Q: What is the target?

A: It is 8-oxo-dGTP diphosphatase, an enzyme that breaks down an oxidized DNA building block.

Q: The target sequence is: MDEKIHYVVATGIVIKDGKYLIAKRADYEKAFPGLWTVPGGKLEQKDYKNRKHDTDAGQWYNVVEDLLRREVMEEVGLEMDKINYLASLTFVRPDGIPSLVLSMFAEYKSGEVKLGEGLTEYAWVTLEDAKNYKLIQGIYEELEMLDKSLKGKKIGEWGKEEK

The starting minibinder is: QSFLEKLEQVKNQEDLIEFIDEFAKNTPQTGLSEDKLQEFKDLLENNPGSEEVFQAIYDFISDAMRNFPY

Predicted starting complex, target first:
Amino acid sequence: MDEKIHYVVATGIVIKDGKYLIAKRADYEKAFPGLWTVPGGKLEQKDYKNRKHDTDAGQWYNVVEDLLRREVMEEVGLEMDKINYLASLTFVRPDGIPSLVLSMFAEYKSGEVKLGEGLTEYAWVTLEDAKNYKLIQGIYEELEMLDKSLKGKKIGEWGKEEK
Amino acid sequence: QSFLEKLEQVKNQEDLIEFIDEFAKNTPQTGLSEDKLQEFKDLLENNPGSEEVFQAIYDFISDAMRNFPY
């Protein structure tokens, strides 16, 4: 496989009144059954290739943001306000394909939670509440990073303390 | 060598049980539950020679890897 090729995934932490949306994966899911996650999805070429280009140079802007808005609406039924970058990570999937995950966040804009296929429960949680949930590894630390930002600290880099 | 490449080398029930044992050691990274993997081993052991059981479990694991959510 070309060393430069990665799957691209966007995930979104939705914030409402100082709480974060988490959702439980269905027990029938083949990967991470019954674990708590945030909504998101994989970028596919069909997400942009049939759209009119945004520029004369054949470019599409806001592809990750548009993907995330669609996935959040499909999975949890919500509209988000401005989408912001929180952190990114990579890992090698069990099939050997590398994946880049863009962890994003946004304030809630509208809608009532309506779970899509593959999710069976949801909760609006504080950072402290989140400790009581079996979250997919890494998500708690992302919530912690974001929570510090909402309490007046600048969003930093993963694993680095703000001074 | 990826877990999918290792799975592709599995030819029979014995190979699949051995694969499952190795795969279970990496559950946090692969996303399959330990309970589900144990269920698969029990099914294989209780249905020796069943091509249907072998293929169903093989396909489940392959599909989980190919459709990994991240």

Where is the site?

A: It spans the target's loops around Lys30 to Pro33, Pro94 and Ile136, and strand residues including Thr37, Lys42, Phe91 and Arg93. All structures and effects on binding here are computational predictions, not measurements.

Q: With the starting design as incumbent, what does mutating binder Pro69 to Leu do?

A: Pro69 rests against target Arg25, Ala31 and Phe32, and its backbone hydrogen-bonds to Lys42. The mutation is predicted to be very damaging. No reliable pose emerges, perhaps because proline's ring holds the binder's tail in shape.

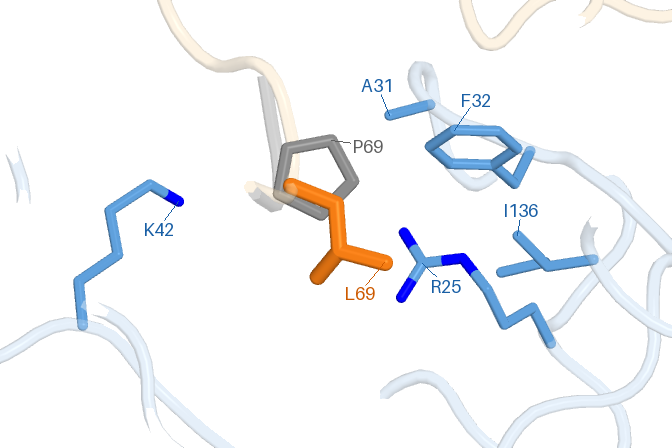
Pro69 to Leu near target Arg25, Phe32 and Lys42, with the old side chain gray, the new one orange and target residues blue. These views use one predicted model apiece and draw its polar contacts as dashes; the text goes by what most predictions agree on, which may be fewer bonds.

Q: And Tyr70 to Glu?

A: Tyr70 contacts target Phe32, Phe91 and Ile136, hydrogen-bonding to Thr37 and, through its backbone, Arg93. Glutamate is predicted to destabilize the complex severely, leaving its placement uncertain. A charge probably suits those hydrophobic neighbors poorly.

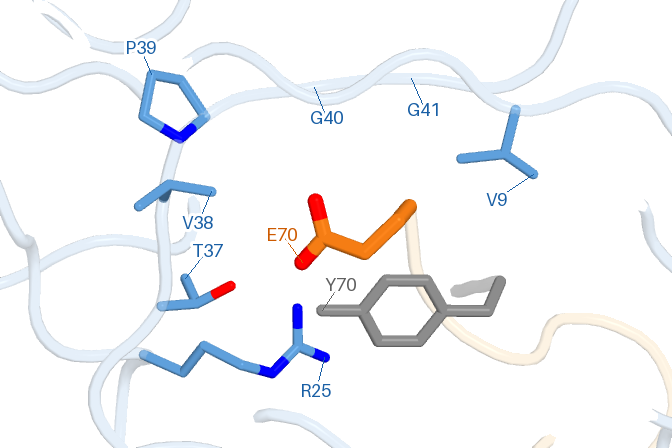
Tyr70 to Glu, laid onto the incumbent's pose, near target Val9, Arg25 and Thr37.

Q: What about Ser2 to His with Ala64 to Asp?

A: Ser2 grazes target Pro94, Asp95 and Gly96, while Ala64 lies against target Lys30. The pair is predicted to be very harmful, with no trustworthy pose. Aspartate may crowd Lys30 despite their opposite charges, but either mutation could be responsible.

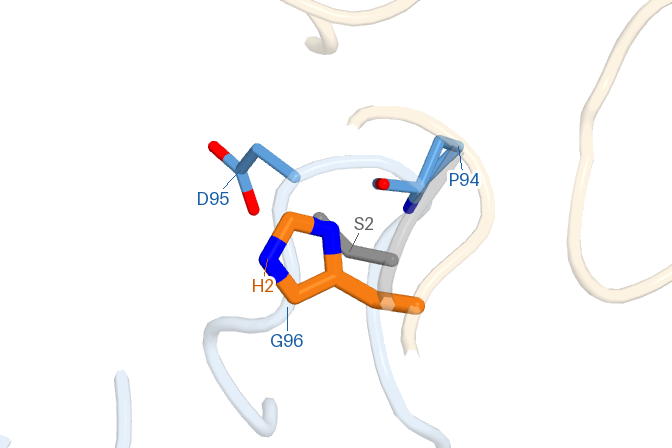
Ser2 to His beside target Pro94, Asp95 and Gly96.

Q: Phe23 to Leu?

A: Phe23, in the binder's second helix, has no lasting target contact. The mutation is predicted to be helpful, and this variant becomes the incumbent. Leu23 also stays off the interface, but binder Phe3 now leans on target Pro94, and Tyr70's backbone bonds to target Ser99 instead of Arg93. Any benefit is presumably indirect, through how the helices settle.

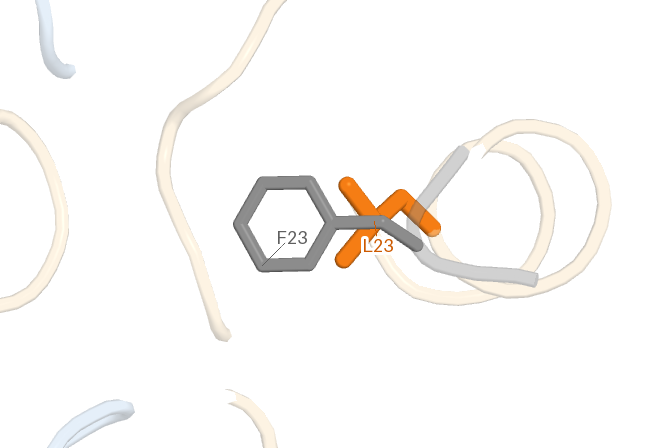
Phe23 to Leu, with no target residue close enough to draw.

Q: How does Gln29 to Leu fare with Tyr70 to Asp?

A: Gln29 only brushes target Pro94; Tyr70 sits among target Phe32, Phe91 and Ile136. Large damage is predicted, and no dependable pose remains. The earlier glutamate result points toward the acid at 70, though Leu29 may contribute.

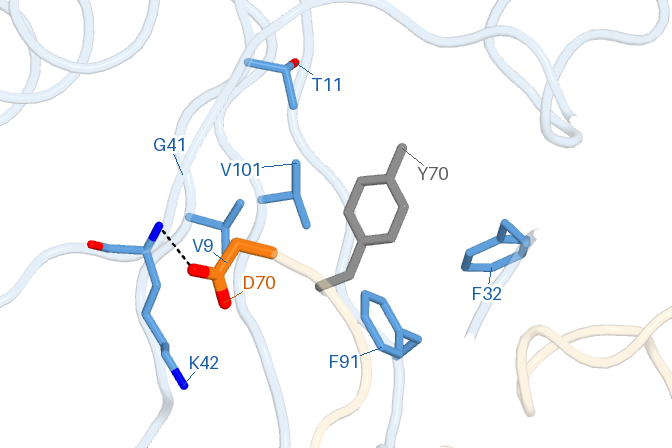
Tyr70 to Asp near target Phe32, Lys42 and Phe91.

Q: Ser2 to Glu with Tyr70 to Phe?

A: Ser2 skims the target's Pro94 loop, and Tyr70 hydrogen-bonds to target Thr37. This variant is predicted to be harmful. Glu2 remains peripheral. Phe70 keeps the hydrophobic contacts, but loses the Thr37 bond and shifts its backbone bond to target Arg93. The missing hydroxyl is a plausible cause, although not isolated.

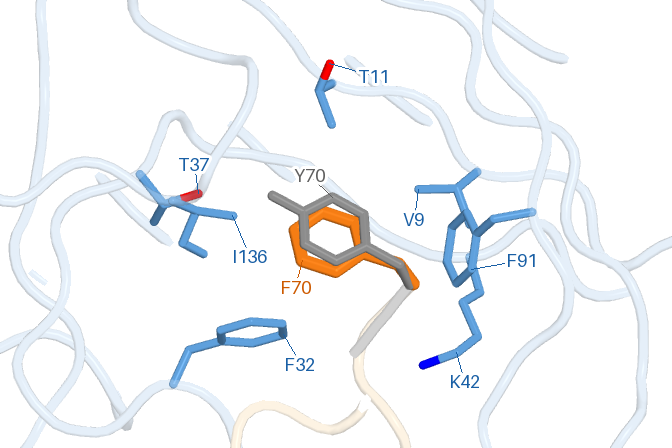
Tyr70 to Phe among target Phe32, Thr37, Phe91 and Ile136.

Q: What of Met65 to Phe with Phe68 to Tyr?

A: Met65 touches target Pro94. Phe68 nestles among target Phe32, Phe91, Arg93 and Pro94, with backbone bonds to Lys42 and Arg93. Together the mutations are predicted to stabilize the complex, and both enter the incumbent. The partners are unchanged. An aromatic face at 65 may fit the proline ring better, but neither mutation can take sole credit.

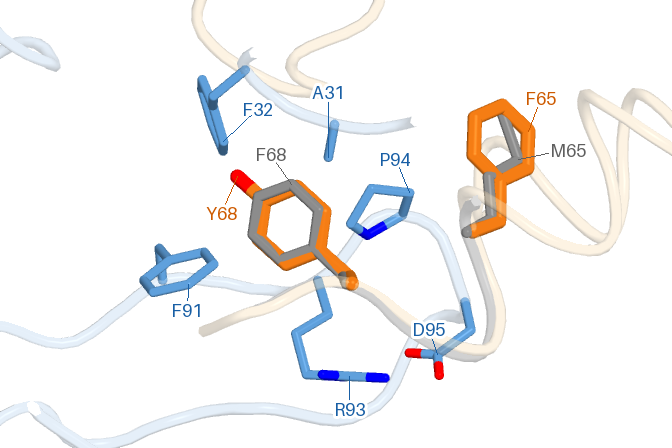
Met65 to Phe and Phe68 to Tyr near target Phe32, Phe91 and Pro94.

Q: Leu32 to Tyr with Pro69 to Gln?

A: Binder Leu32 hardly reaches target Lys30, whereas Pro69 meets target Arg25, Ala31 and Phe32. The combination is predicted to be highly damaging and cannot be placed reliably. Losing proline is the likelier cause, given the earlier leucine at 69.

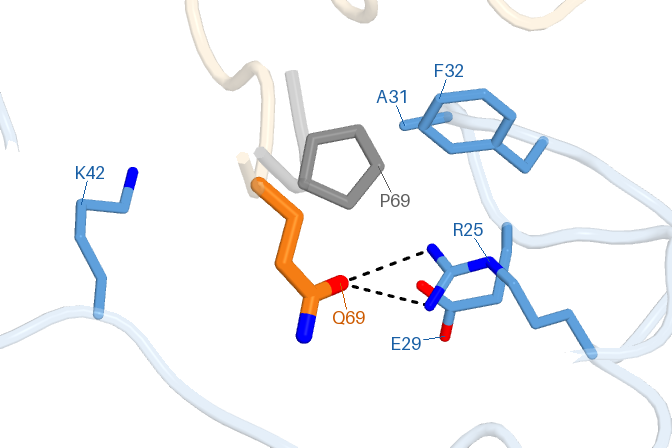
Pro69 to Gln near target Arg25, Ala31 and Phe32.

Q: Phe3 to Trp with Phe65 to Tyr?

A: Both phenylalanines lie against target Pro94, to which Phe3 also makes a backbone bond. The prediction is that this destabilizes the complex. The new residues keep those contacts and binder Ser2 gains target Asp95, but binder Thr30 loses Pro94. Larger rings may disturb the fit around that proline.

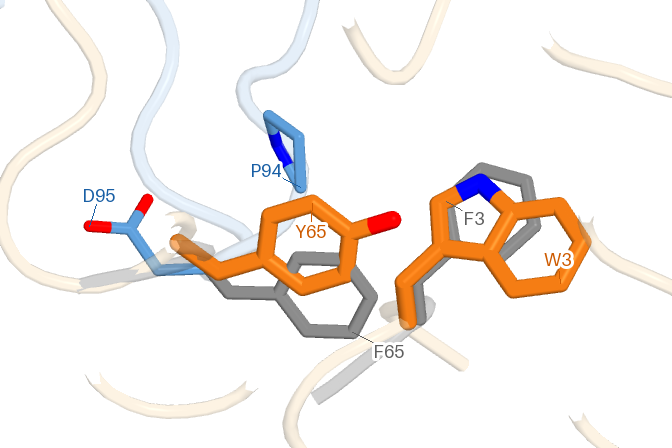
Phe3 to Trp and Phe65 to Tyr beside target Pro94 and Asp95.

Q: Pro28 to Ala with Tyr68 back to Phe?

A: Pro28 grazes target Phe32 and Gln137; Tyr68 lies between target Phe32, Phe91, Arg93 and Pro94. This variant is predicted to be advantageous and takes over as incumbent. The contacts stay the same and offer no explanation. Alanine may suit the second helix better, and the hydroxyl at 68 appears dispensable.

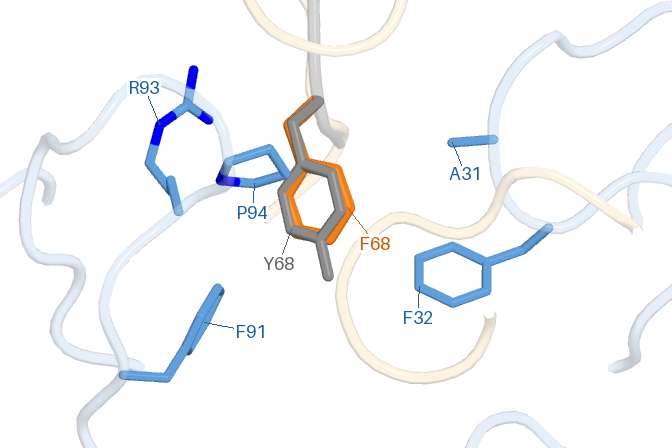
Tyr68 to Phe near target Phe32, Phe91, Arg93 and Pro94.

Q: Asp63 to Tyr with Phe65 to Ile?

A: Asp63 forms a salt bridge with target Lys30, and Phe65 covers target Pro94. Strong destabilization is predicted. Tyr63 still touches Lys30 but cannot pair with its charge, while Ile65 meets target Pro94 and Asp95. The lost bridge and lost ring may both matter.

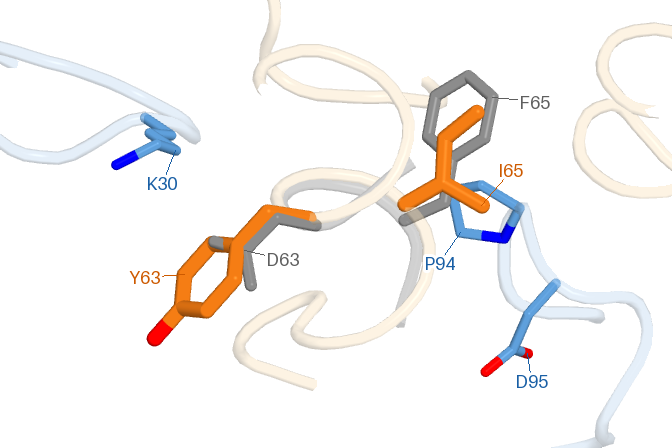
Asp63 to Tyr and Phe65 to Ile near target Lys30, Pro94 and Asp95.

Q: Phe60 to Tyr?

A: Phe60 rests on target Lys30. Tyrosine is predicted to be harmless, with no clear gain, so the incumbent stands. The contact persists, suggesting that either ring can lie along the lysine's hydrocarbon chain.

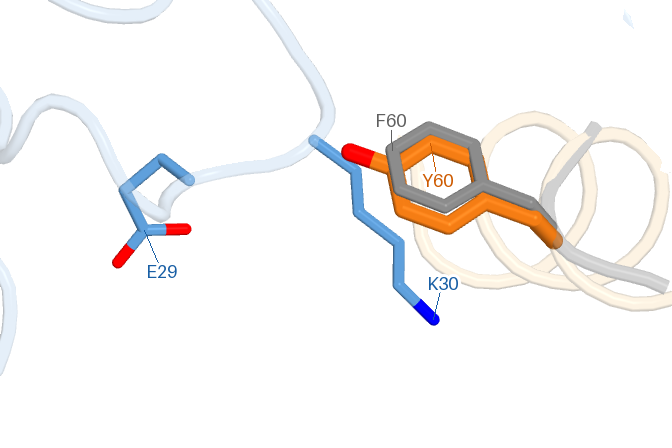
Phe60 to Tyr beside target Glu29 and Lys30.

Q: Ser2 to Tyr with Gly31 to Thr?

A: Ser2 sits at the fringe of the target's Pro94 loop, and Gly31 shares a backbone hydrogen bond with target Phe32. These mutations are predicted to be severely harmful, yielding no credible pose. Threonine may be unable to adopt glycine's loop shape, though bulk at position 2 is also suspect.

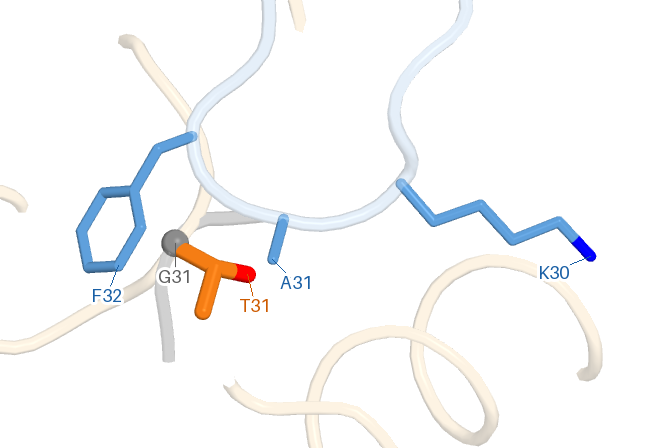
Gly31 to Thr near target Lys30, Ala31 and Phe32.

Q: Phe60 to Glu with Phe68 to Gln?

A: Phe60 contacts target Lys30, and Phe68 reaches target Phe32, Phe91, Arg93 and Pro94. The pair is predicted to be damaging. Glu60 scarcely meets Lys30, and Asp63's salt bridge disappears. Gln68 loses both target phenylalanines and its backbone bond to Arg93. Binder Pro69 leaves target Ala31, and Tyr70 trades target Phe32 for Thr11 and Val101. Polar side chains seem poor substitutes for these rings.

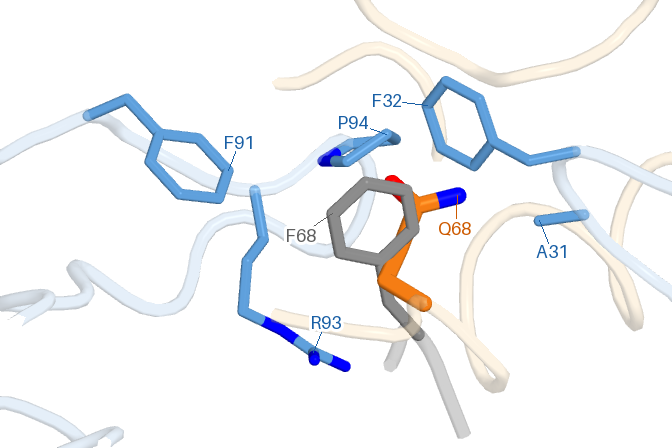
Phe68 to Gln near target Phe32, Phe91, Arg93 and Pro94.

Q: Leu4 to Lys with Thr27 to Tyr?

A: Leu4 touches target Asp95 and makes a backbone bond to Pro94; Thr27 just brushes target Phe32. A harmful effect is predicted. Lys4 keeps those contacts without gaining a salt bridge. Tyr27 meets target Phe32 and Leu35, and Phe65's backbone bonds to target Arg93. However, binder Tyr70 loses Phe32 and binder Thr30 loses Pro94, so the new contacts may displace more useful ones.

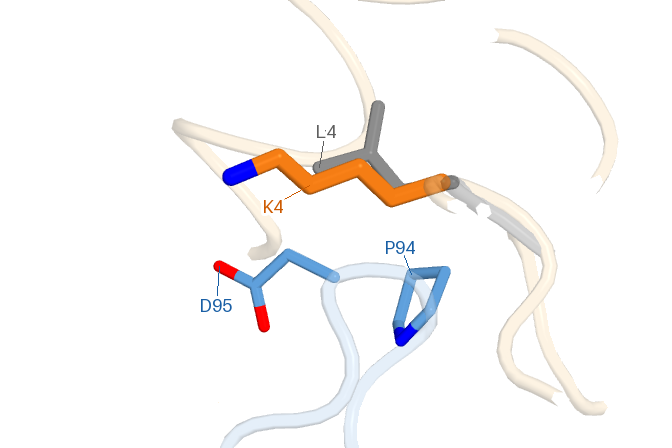
Leu4 to Lys beside target Pro94 and Asp95.

Q: Ala64 to Ser with Phe68 to Leu?

A: Ala64 abuts target Lys30, and Phe68 adjoins target Phe32, Phe91, Arg93 and Pro94. This variant is predicted to destabilize the complex greatly. Ser64 adds a hydrogen bond to Lys30's backbone, and Leu68 keeps its partners. Binder Pro69 loses target Ala31, while Tyr70 gains target Val101. Leucine may fill the space less well, but the contacts hardly explain so large a loss.

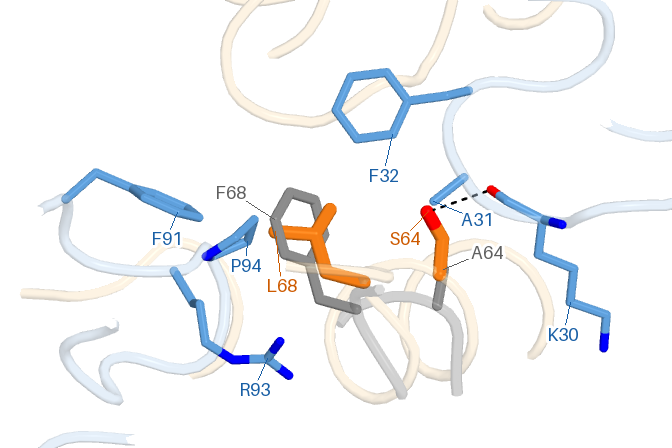
Ala64 to Ser and Phe68 to Leu near target Lys30, Phe32 and Phe91.

Q: Which design is best overall?

A: The incumbent carrying Phe23 to Leu, Pro28 to Ala and Met65 to Phe, with Phe68 restored. It is predicted to bind far better than the start, with a confidently modelled interface.

Its sequence is: QSFLEKLEQVKNQEDLIEFIDELAKNTAQTGLSEDKLQEFKDLLENNPGSEEVFQAIYDFISDAFRNFPY

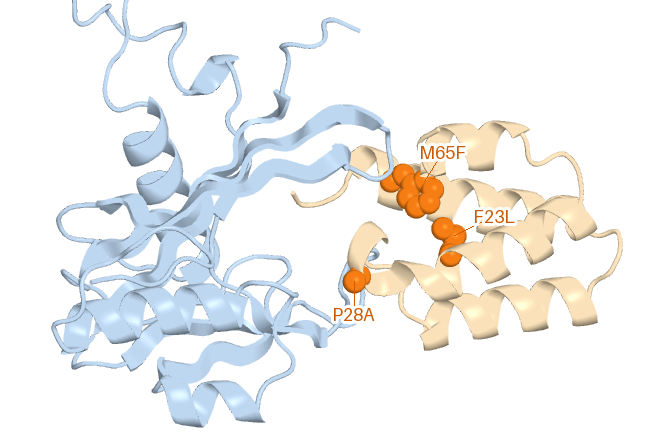
The final complex, with the target pale blue, the binder pale orange and side chains differing from the start as orange spheres.

Q: What does this target want from a binder?

A: The predictions favor a tail with an aromatic ring at 68 against target Phe32 and Phe91, proline at 69, and tyrosine at 70 bonding to target Thr37. Around target Lys30, they favor Phe or Tyr at binder position 60, an acid at 63 and a small alanine at 64. The target's Pro94 loop suits binder Phe3, Leu4, Thr30 and Phe65, while binder Gly31 bonds to target Phe32's backbone. Binder Leu23 and Ala28 are worth keeping despite little or no contact.

The predictions disfavor acids at 70 and replacing Pro69. More tentatively, because those mutations come in pairs, they argue against nonaromatic residues at 68, larger rings against target Pro94, and giving up Gly31 or the Asp63 salt bridge.